Engineer: The target is an isomerase: MENIKSIEETIITYTSTWNETEHEAILEKISKCWAPEGTYTDRLTDTITGPNAITDLIISSYGQMGPRKFQVLAEPQTHHQSGRFRWLAIRPEGYPVEGMDYFEFDSENRITRIIGFF

The starting antibody Fv is: VH: EVQLVQSGAEVKKPGESLKISCKGSGYTPTSGWMGWVRQMPGKGLEWMGIIYEIISYTRYSPSFQGQVTISADKSITTAYLQWSSLKASDTAMYYCARDEDFFVPWGFALWGQGTLVTVSS VL: DIVMTQTPLSSPVTLGQPASISCRSSQSLWLSDDWSALSWLQQRPGQPPRLLIYEAKKLASGVPDRFSGSGAGTDFTLKISRVEAEDVGVYYCMQLLFLPITFGGGTKVEIK

Analyst: All structures and binding changes here are computed predictions, unconfirmed by measurement.

Engineer: Numbering each chain sequentially, tell me what heavy Ile55→Leu/light Leu97→Glu does to affinity.

Analyst: Leaves it about unchanged, as modelled. Light Glu97 keeps the backbone hydrogen bonds and adds a salt bridge to target Arg91, but heavy Leu55 loses isoleucine's packing against target Gln71, Leu88 and Ile90. The effects may cancel. The starting design remains the current lead.

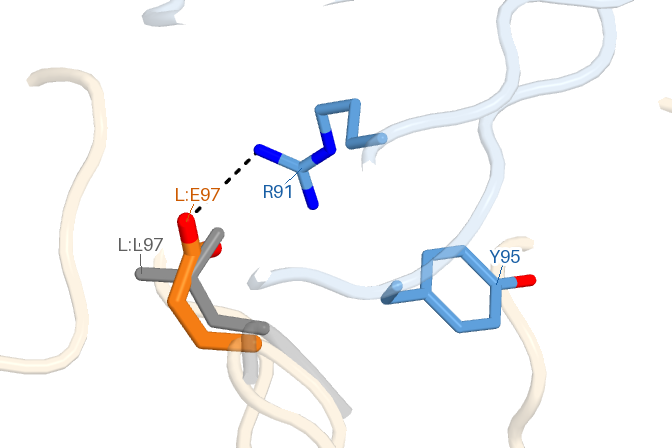
Light Leu97→Glu is shown with the old side chain gray, the new one orange, and target Arg91 and Tyr95 blue. In every panel, a dashed line is a polar contact in that particular model; the discussion ignores those that don't recur across predictions.

Engineer: Up, down or flat: how does light Phe98→Trp/light Leu99→Ile affect binding?

Analyst: Down, by prediction. Light Ile99 still rests against target Gly94 and Tyr95 but loses the backbone hydrogen bond to target Glu93, which light Trp98 only grazes. Either extra bulk or branching near the backbone could shift this loop, light CDR3.

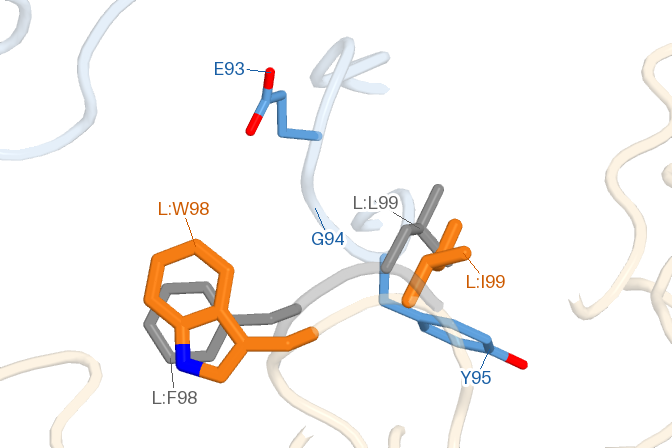
Light Phe98→Trp/light Leu99→Ile appears beside target Glu93, Gly94 and Tyr95.

Engineer: I'm thinking about heavy Arg59→Asn/light Glu55→Asn/light Leu96→Trp/light Phe98→Ile. Worth it?

Analyst: Probably not; binding is predicted to fall sharply. In the current lead, heavy Arg59 hydrogen-bonds to the backbone of target Pro92, and light Glu55 pairs with target Arg43. Losing these could hurt, but the variant has no reliable placement to inspect.

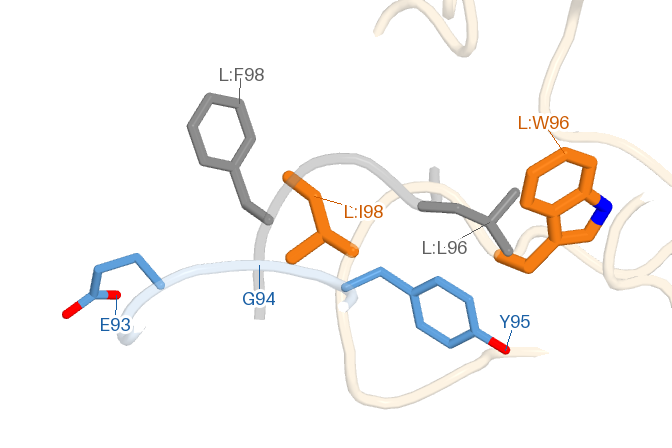
Light Leu96→Trp/light Phe98→Ile is drawn with target Glu93, Gly94 and Tyr95.

Engineer: Tell me what heavy Phe108→Leu/light Phe98→Tyr does to affinity.

Analyst: Little change is expected. Heavy Leu108 only brushes target Tyr95, where phenylalanine packs, and light Tyr98 stays peripheral. That ring in heavy CDR3 appears dispensable.

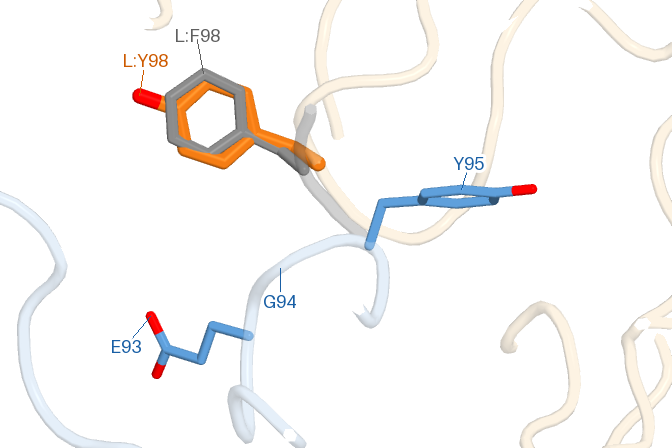
Light Phe98→Tyr is shown near target Glu93, Gly94 and Tyr95.

Engineer: Up, down or flat for heavy Ile54→His/light Ile101→Lys?

Analyst: Far down in predicted binding, with no trustworthy pose. Heavy Ile54 merely skims target Leu73, whereas light Ile101 lies against target Tyr95. Burying lysine's charge there could be costly, though this trial cannot separate the swaps.

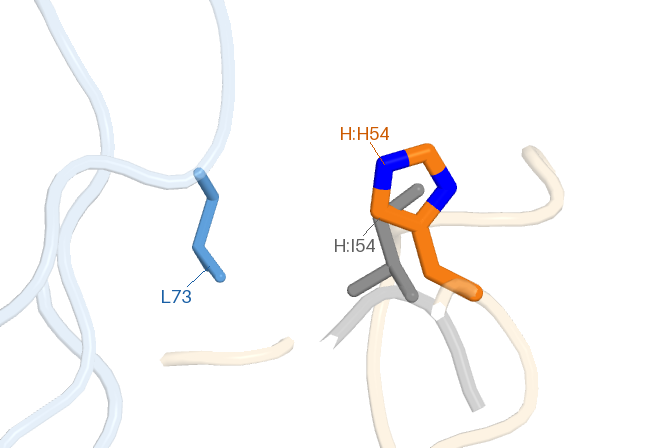
Heavy Ile54→His is overlaid on the earlier design's pose beside target Leu73.

Engineer: Is heavy Gly32→Tyr/light Leu96→Ile worth it?

Analyst: Not for binding; no real change is expected. Heavy Tyr32 packs against target Arg86, where glycine offers no side chain, and heavy Phe102 reaches target Phe117. Perhaps offsetting this, heavy Trp33 loses target Pro96 and light Trp35 loses target Phe118. Light position 96 still just grazes target Tyr95.

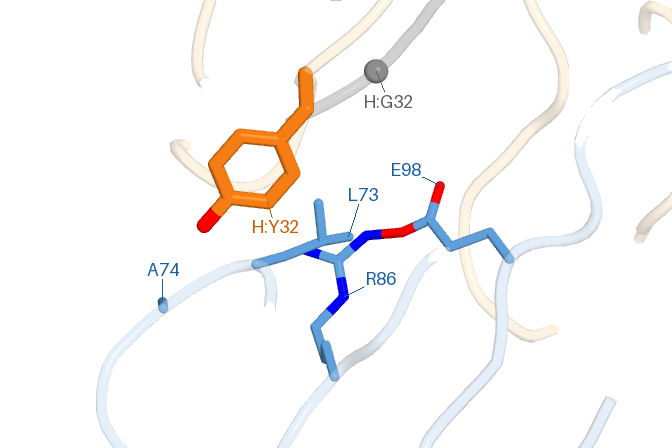
Heavy Gly32→Tyr appears with target Leu73, Ala74, Arg86 and Glu98.

Engineer: Tell me what heavy Ile55→Val/light Trp35→Lys does to affinity.

Analyst: Lowers it by a large margin, as predicted. Light Trp35 covers target Arg43, Leu44 and Phe118. Lysine removes that broad ring, while valine shortens the heavy CDR2 side chain that lies against target Gln71, Leu88 and Ile90. Either might matter, but the new contacts are too uncertain to tell.

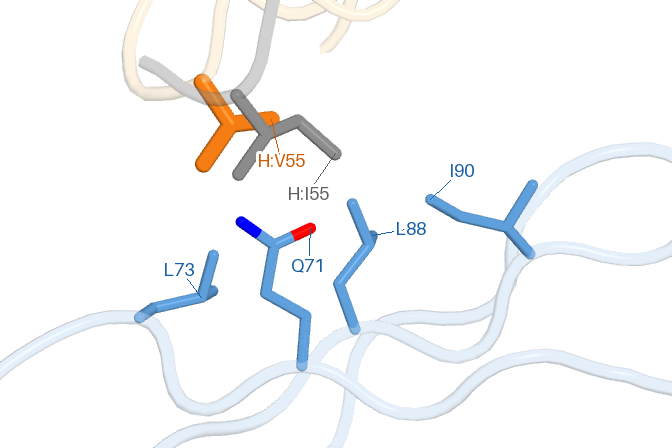
Heavy Ile55→Val is shown with target Gln71, Leu73, Leu88 and Ile90.

Engineer: Up, down or flat for heavy Thr30→Gly/heavy Ile55→Thr/heavy Trp106→Asp/light Leu97→Lys?

Analyst: Steeply down, as computed, and the variant cannot be placed confidently. Polar groups replace hydrophobic ones at heavy Ile55 and at heavy Trp106, which meets target Val97. Light Lys97 might also repel target Arg91.

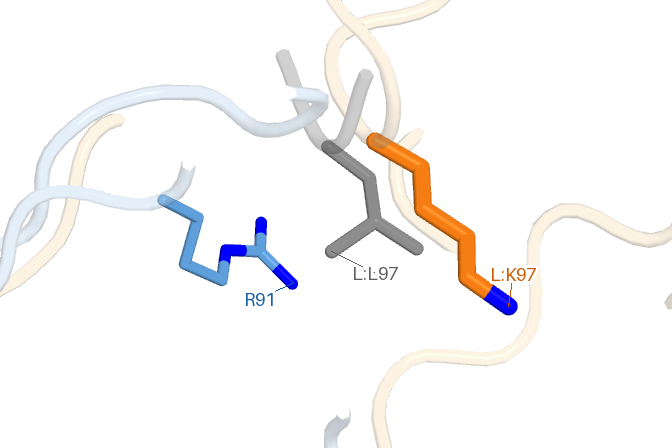
Light Leu97→Lys is drawn beside target Arg91.

Engineer: I'm considering heavy Thr30→Gly/heavy Tyr52→Asn. Worth it?

Analyst: Probably not; weaker binding is predicted. Heavy Tyr52 lies against target Leu73 and Leu88, whereas the small, polar asparagine hardly reaches Leu88. Heavy Arg59 also loses its bond to target Pro92. Heavy position 30 stays marginal, so lost packing is a plausible cause, though not an isolated one.

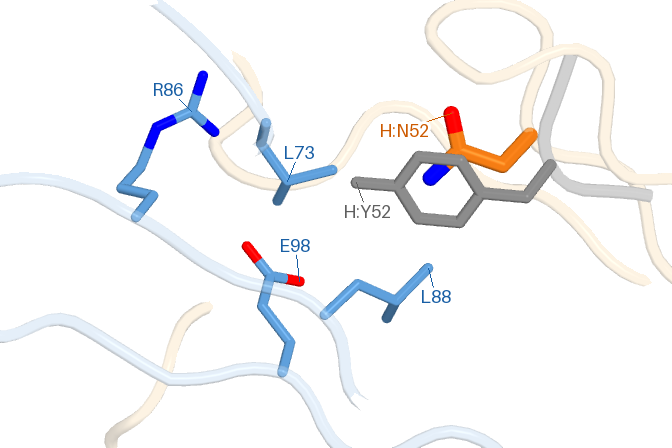
Heavy Tyr52→Asn appears with target Leu73, Arg86, Leu88 and Glu98.

Engineer: Tell me what heavy Trp33→Leu/heavy Phe103→Leu does to affinity.

Analyst: Raises it, by prediction, and both swaps enter the current lead. Heavy Leu33, in CDR1, keeps target Pro96 and trades target Leu88 for Tyr95. Light Ser32 gains target Leu44, although heavy Arg59 loses its backbone partner. Neither residue at heavy 103 makes lasting contact, so a better fit at heavy 33 is possible but unproven.

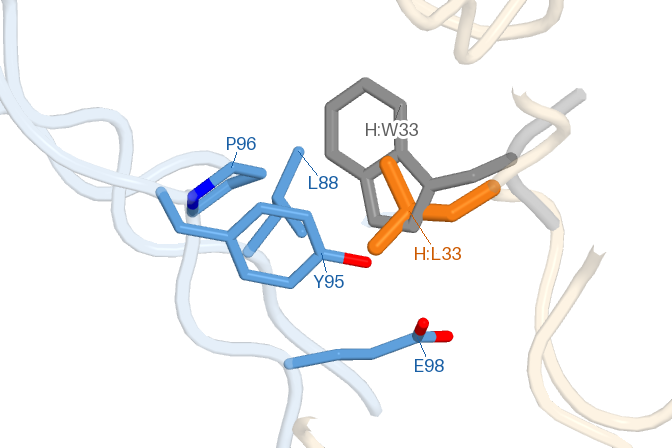
Heavy Trp33→Leu is shown with target Leu88, Tyr95, Pro96 and Glu98.

Engineer: Up, down or flat for heavy Tyr52→His/light Trp35→Arg/light Leu96→Arg/light Phe98→Leu?

Analyst: Up, as modelled, so all four carry forward. Heavy His52 preserves packing against target Leu73 and Leu88 and a hydrogen bond to target Glu98, which heavy Gly32 and Leu33 now engage too. Light Arg96 retains packing against target Tyr95, and light Leu98 stays peripheral. However, light Arg35 gives up tryptophan's packing and approaches the like-charged target Arg43, so the contacts explain the gain only partly.

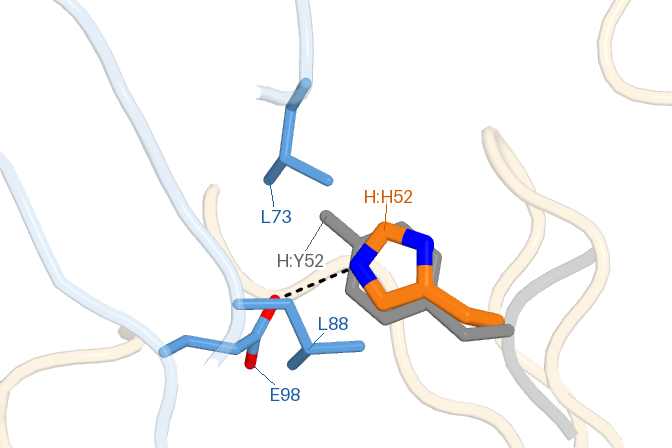
Heavy Tyr52→His is drawn with target Leu73, Leu88 and Glu98.

Engineer: Would heavy Phe102→Tyr/light Arg96→Leu be worth it?

Analyst: Probably not; binding is expected to drop. Heavy Tyr102 still covers target Glu98, Gly99 and Met100, and light Leu96 still meets target Tyr95. Heavy Ile50 loses target Pro96, but other contacts form at target Tyr95, leaving no clear explanation.

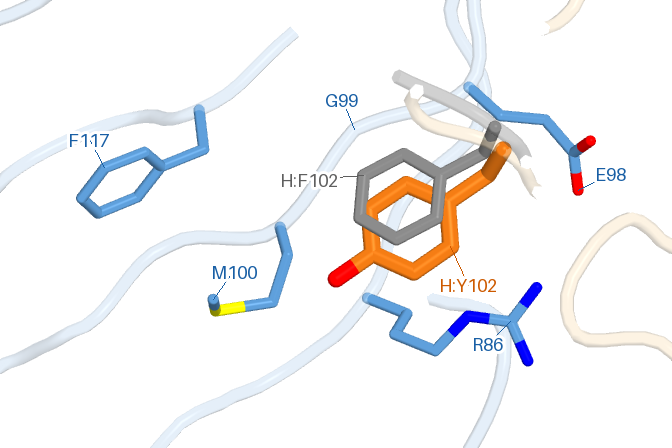
Heavy Phe102→Tyr appears near target Glu98, Gly99, Met100 and Phe117.

Engineer: Tell me what heavy Thr30→Gly/heavy His52→Asn does to affinity.

Analyst: Lowers it greatly, in the prediction. Heavy Asn52 loses both histidine's packing and its bond to target Glu98, while heavy Gly30 loses a backbone hydrogen bond to target Arg86. That extra loss may explain why this pairing costs more than before.

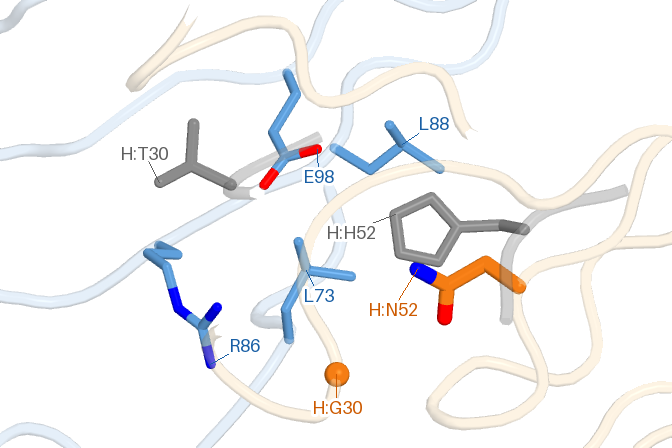
Heavy Thr30→Gly/heavy His52→Asn is shown with target Leu73, Arg86, Leu88 and Glu98.

Engineer: Up, down or flat for heavy Gly32→Asn/light Leu31→Glu?

Analyst: Up, as computed, and both join the current lead. Heavy Asn32 keeps the backbone bond to target Glu98 and adds a hydrogen bond to target Arg86. Light Glu31 forms a salt bridge with target Arg91, where leucine has no stable contact. These partners for the arginines seem to outweigh heavy His52 losing its bond to target Glu98.

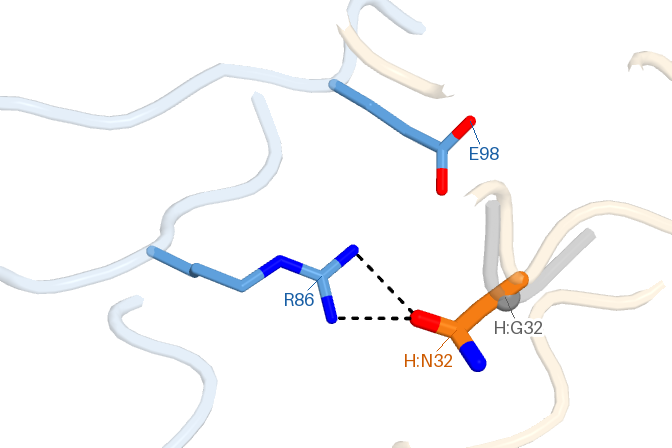
Heavy Gly32→Asn is drawn beside target Arg86 and Glu98.

Engineer: I'm thinking about heavy Leu103→Arg/heavy Phe108→Val/light Leu97→His/light Ile101→Thr. Worth it?

Analyst: Not for binding; it is predicted to stay similar, so the current lead stands. Heavy Arg103 shifts from target Phe117 to Phe118, and the other swaps loosen contact with target Tyr95. Heavy His52 regains its hydrogen bond and heavy Phe102 picks up target Phe117, perhaps compensating.

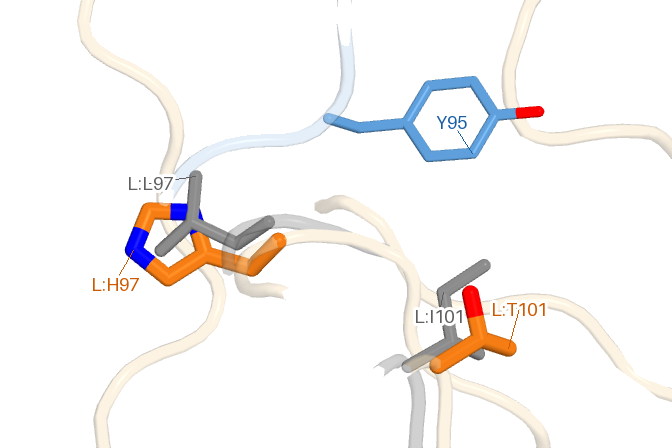
Light Leu97→His/light Ile101→Thr appears beside target Tyr95.

Engineer: Which design is best overall?

Analyst: The one carrying heavy Gly32→Asn/Trp33→Leu/Tyr52→His/Phe103→Leu and light Leu31→Glu/Trp35→Arg/Leu96→Arg/Phe98→Leu. Its interface is confidently modelled, and its predicted binding is far better than the start's. Its sequence is: VH: EVQLVQSGAEVKKPGESLKISCKGSGYTPTSNLMGWVRQMPGKGLEWMGIIHEIISYTRYSPSFQGQVTISADKSITTAYLQWSSLKASDTAMYYCARDEDFLVPWGFALWGQGTLVTVSS VL: DIVMTQTPLSSPVTLGQPASISCRSSQSLWESDDRSALSWLQQRPGQPPRLLIYEAKKLASGVPDRFSGSGAGTDFTLKISRVEAEDVGVYYCMQRLLLPITFGGGTKVEIK

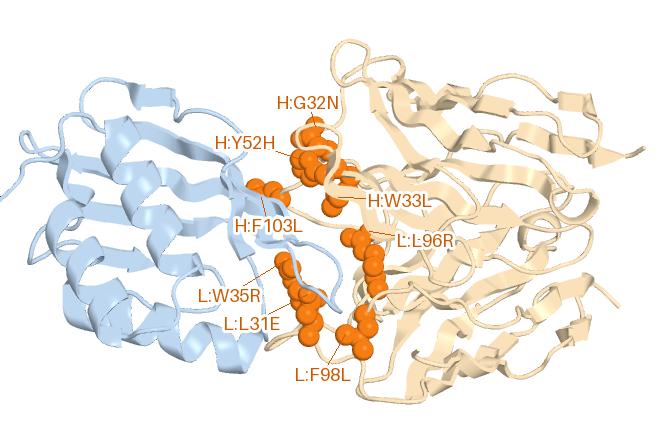
The final complex shows the target pale blue and the binder pale orange, with side chains changed from the start as orange spheres.

Engineer: What does this target want from a binder?

Analyst: The predictions favor nonpolar packing around target Tyr95 and Pro96, from heavy Leu33 and Ile50 and light Leu99 and Ile101, with backbone hydrogen bonds from light 97 and 99. On the target's strands, they favor a ring at heavy 52, with heavy Ile55 and Tyr57, over the target's Leu73, Leu88 and Ile90 patch, and heavy Phe102 across target Glu98 to Met100. Heavy 30 to 32 supply hydrogen bonds to target Arg86 and Glu98, and an acid at light 31 complements target Arg91.

They disfavor combinations that put asparagine at heavy 52, shrink heavy 55, place lysine at light 97 or 101, or disturb light 99's backbone bond. Every trial combines swaps, so these individual preferences remain inferences.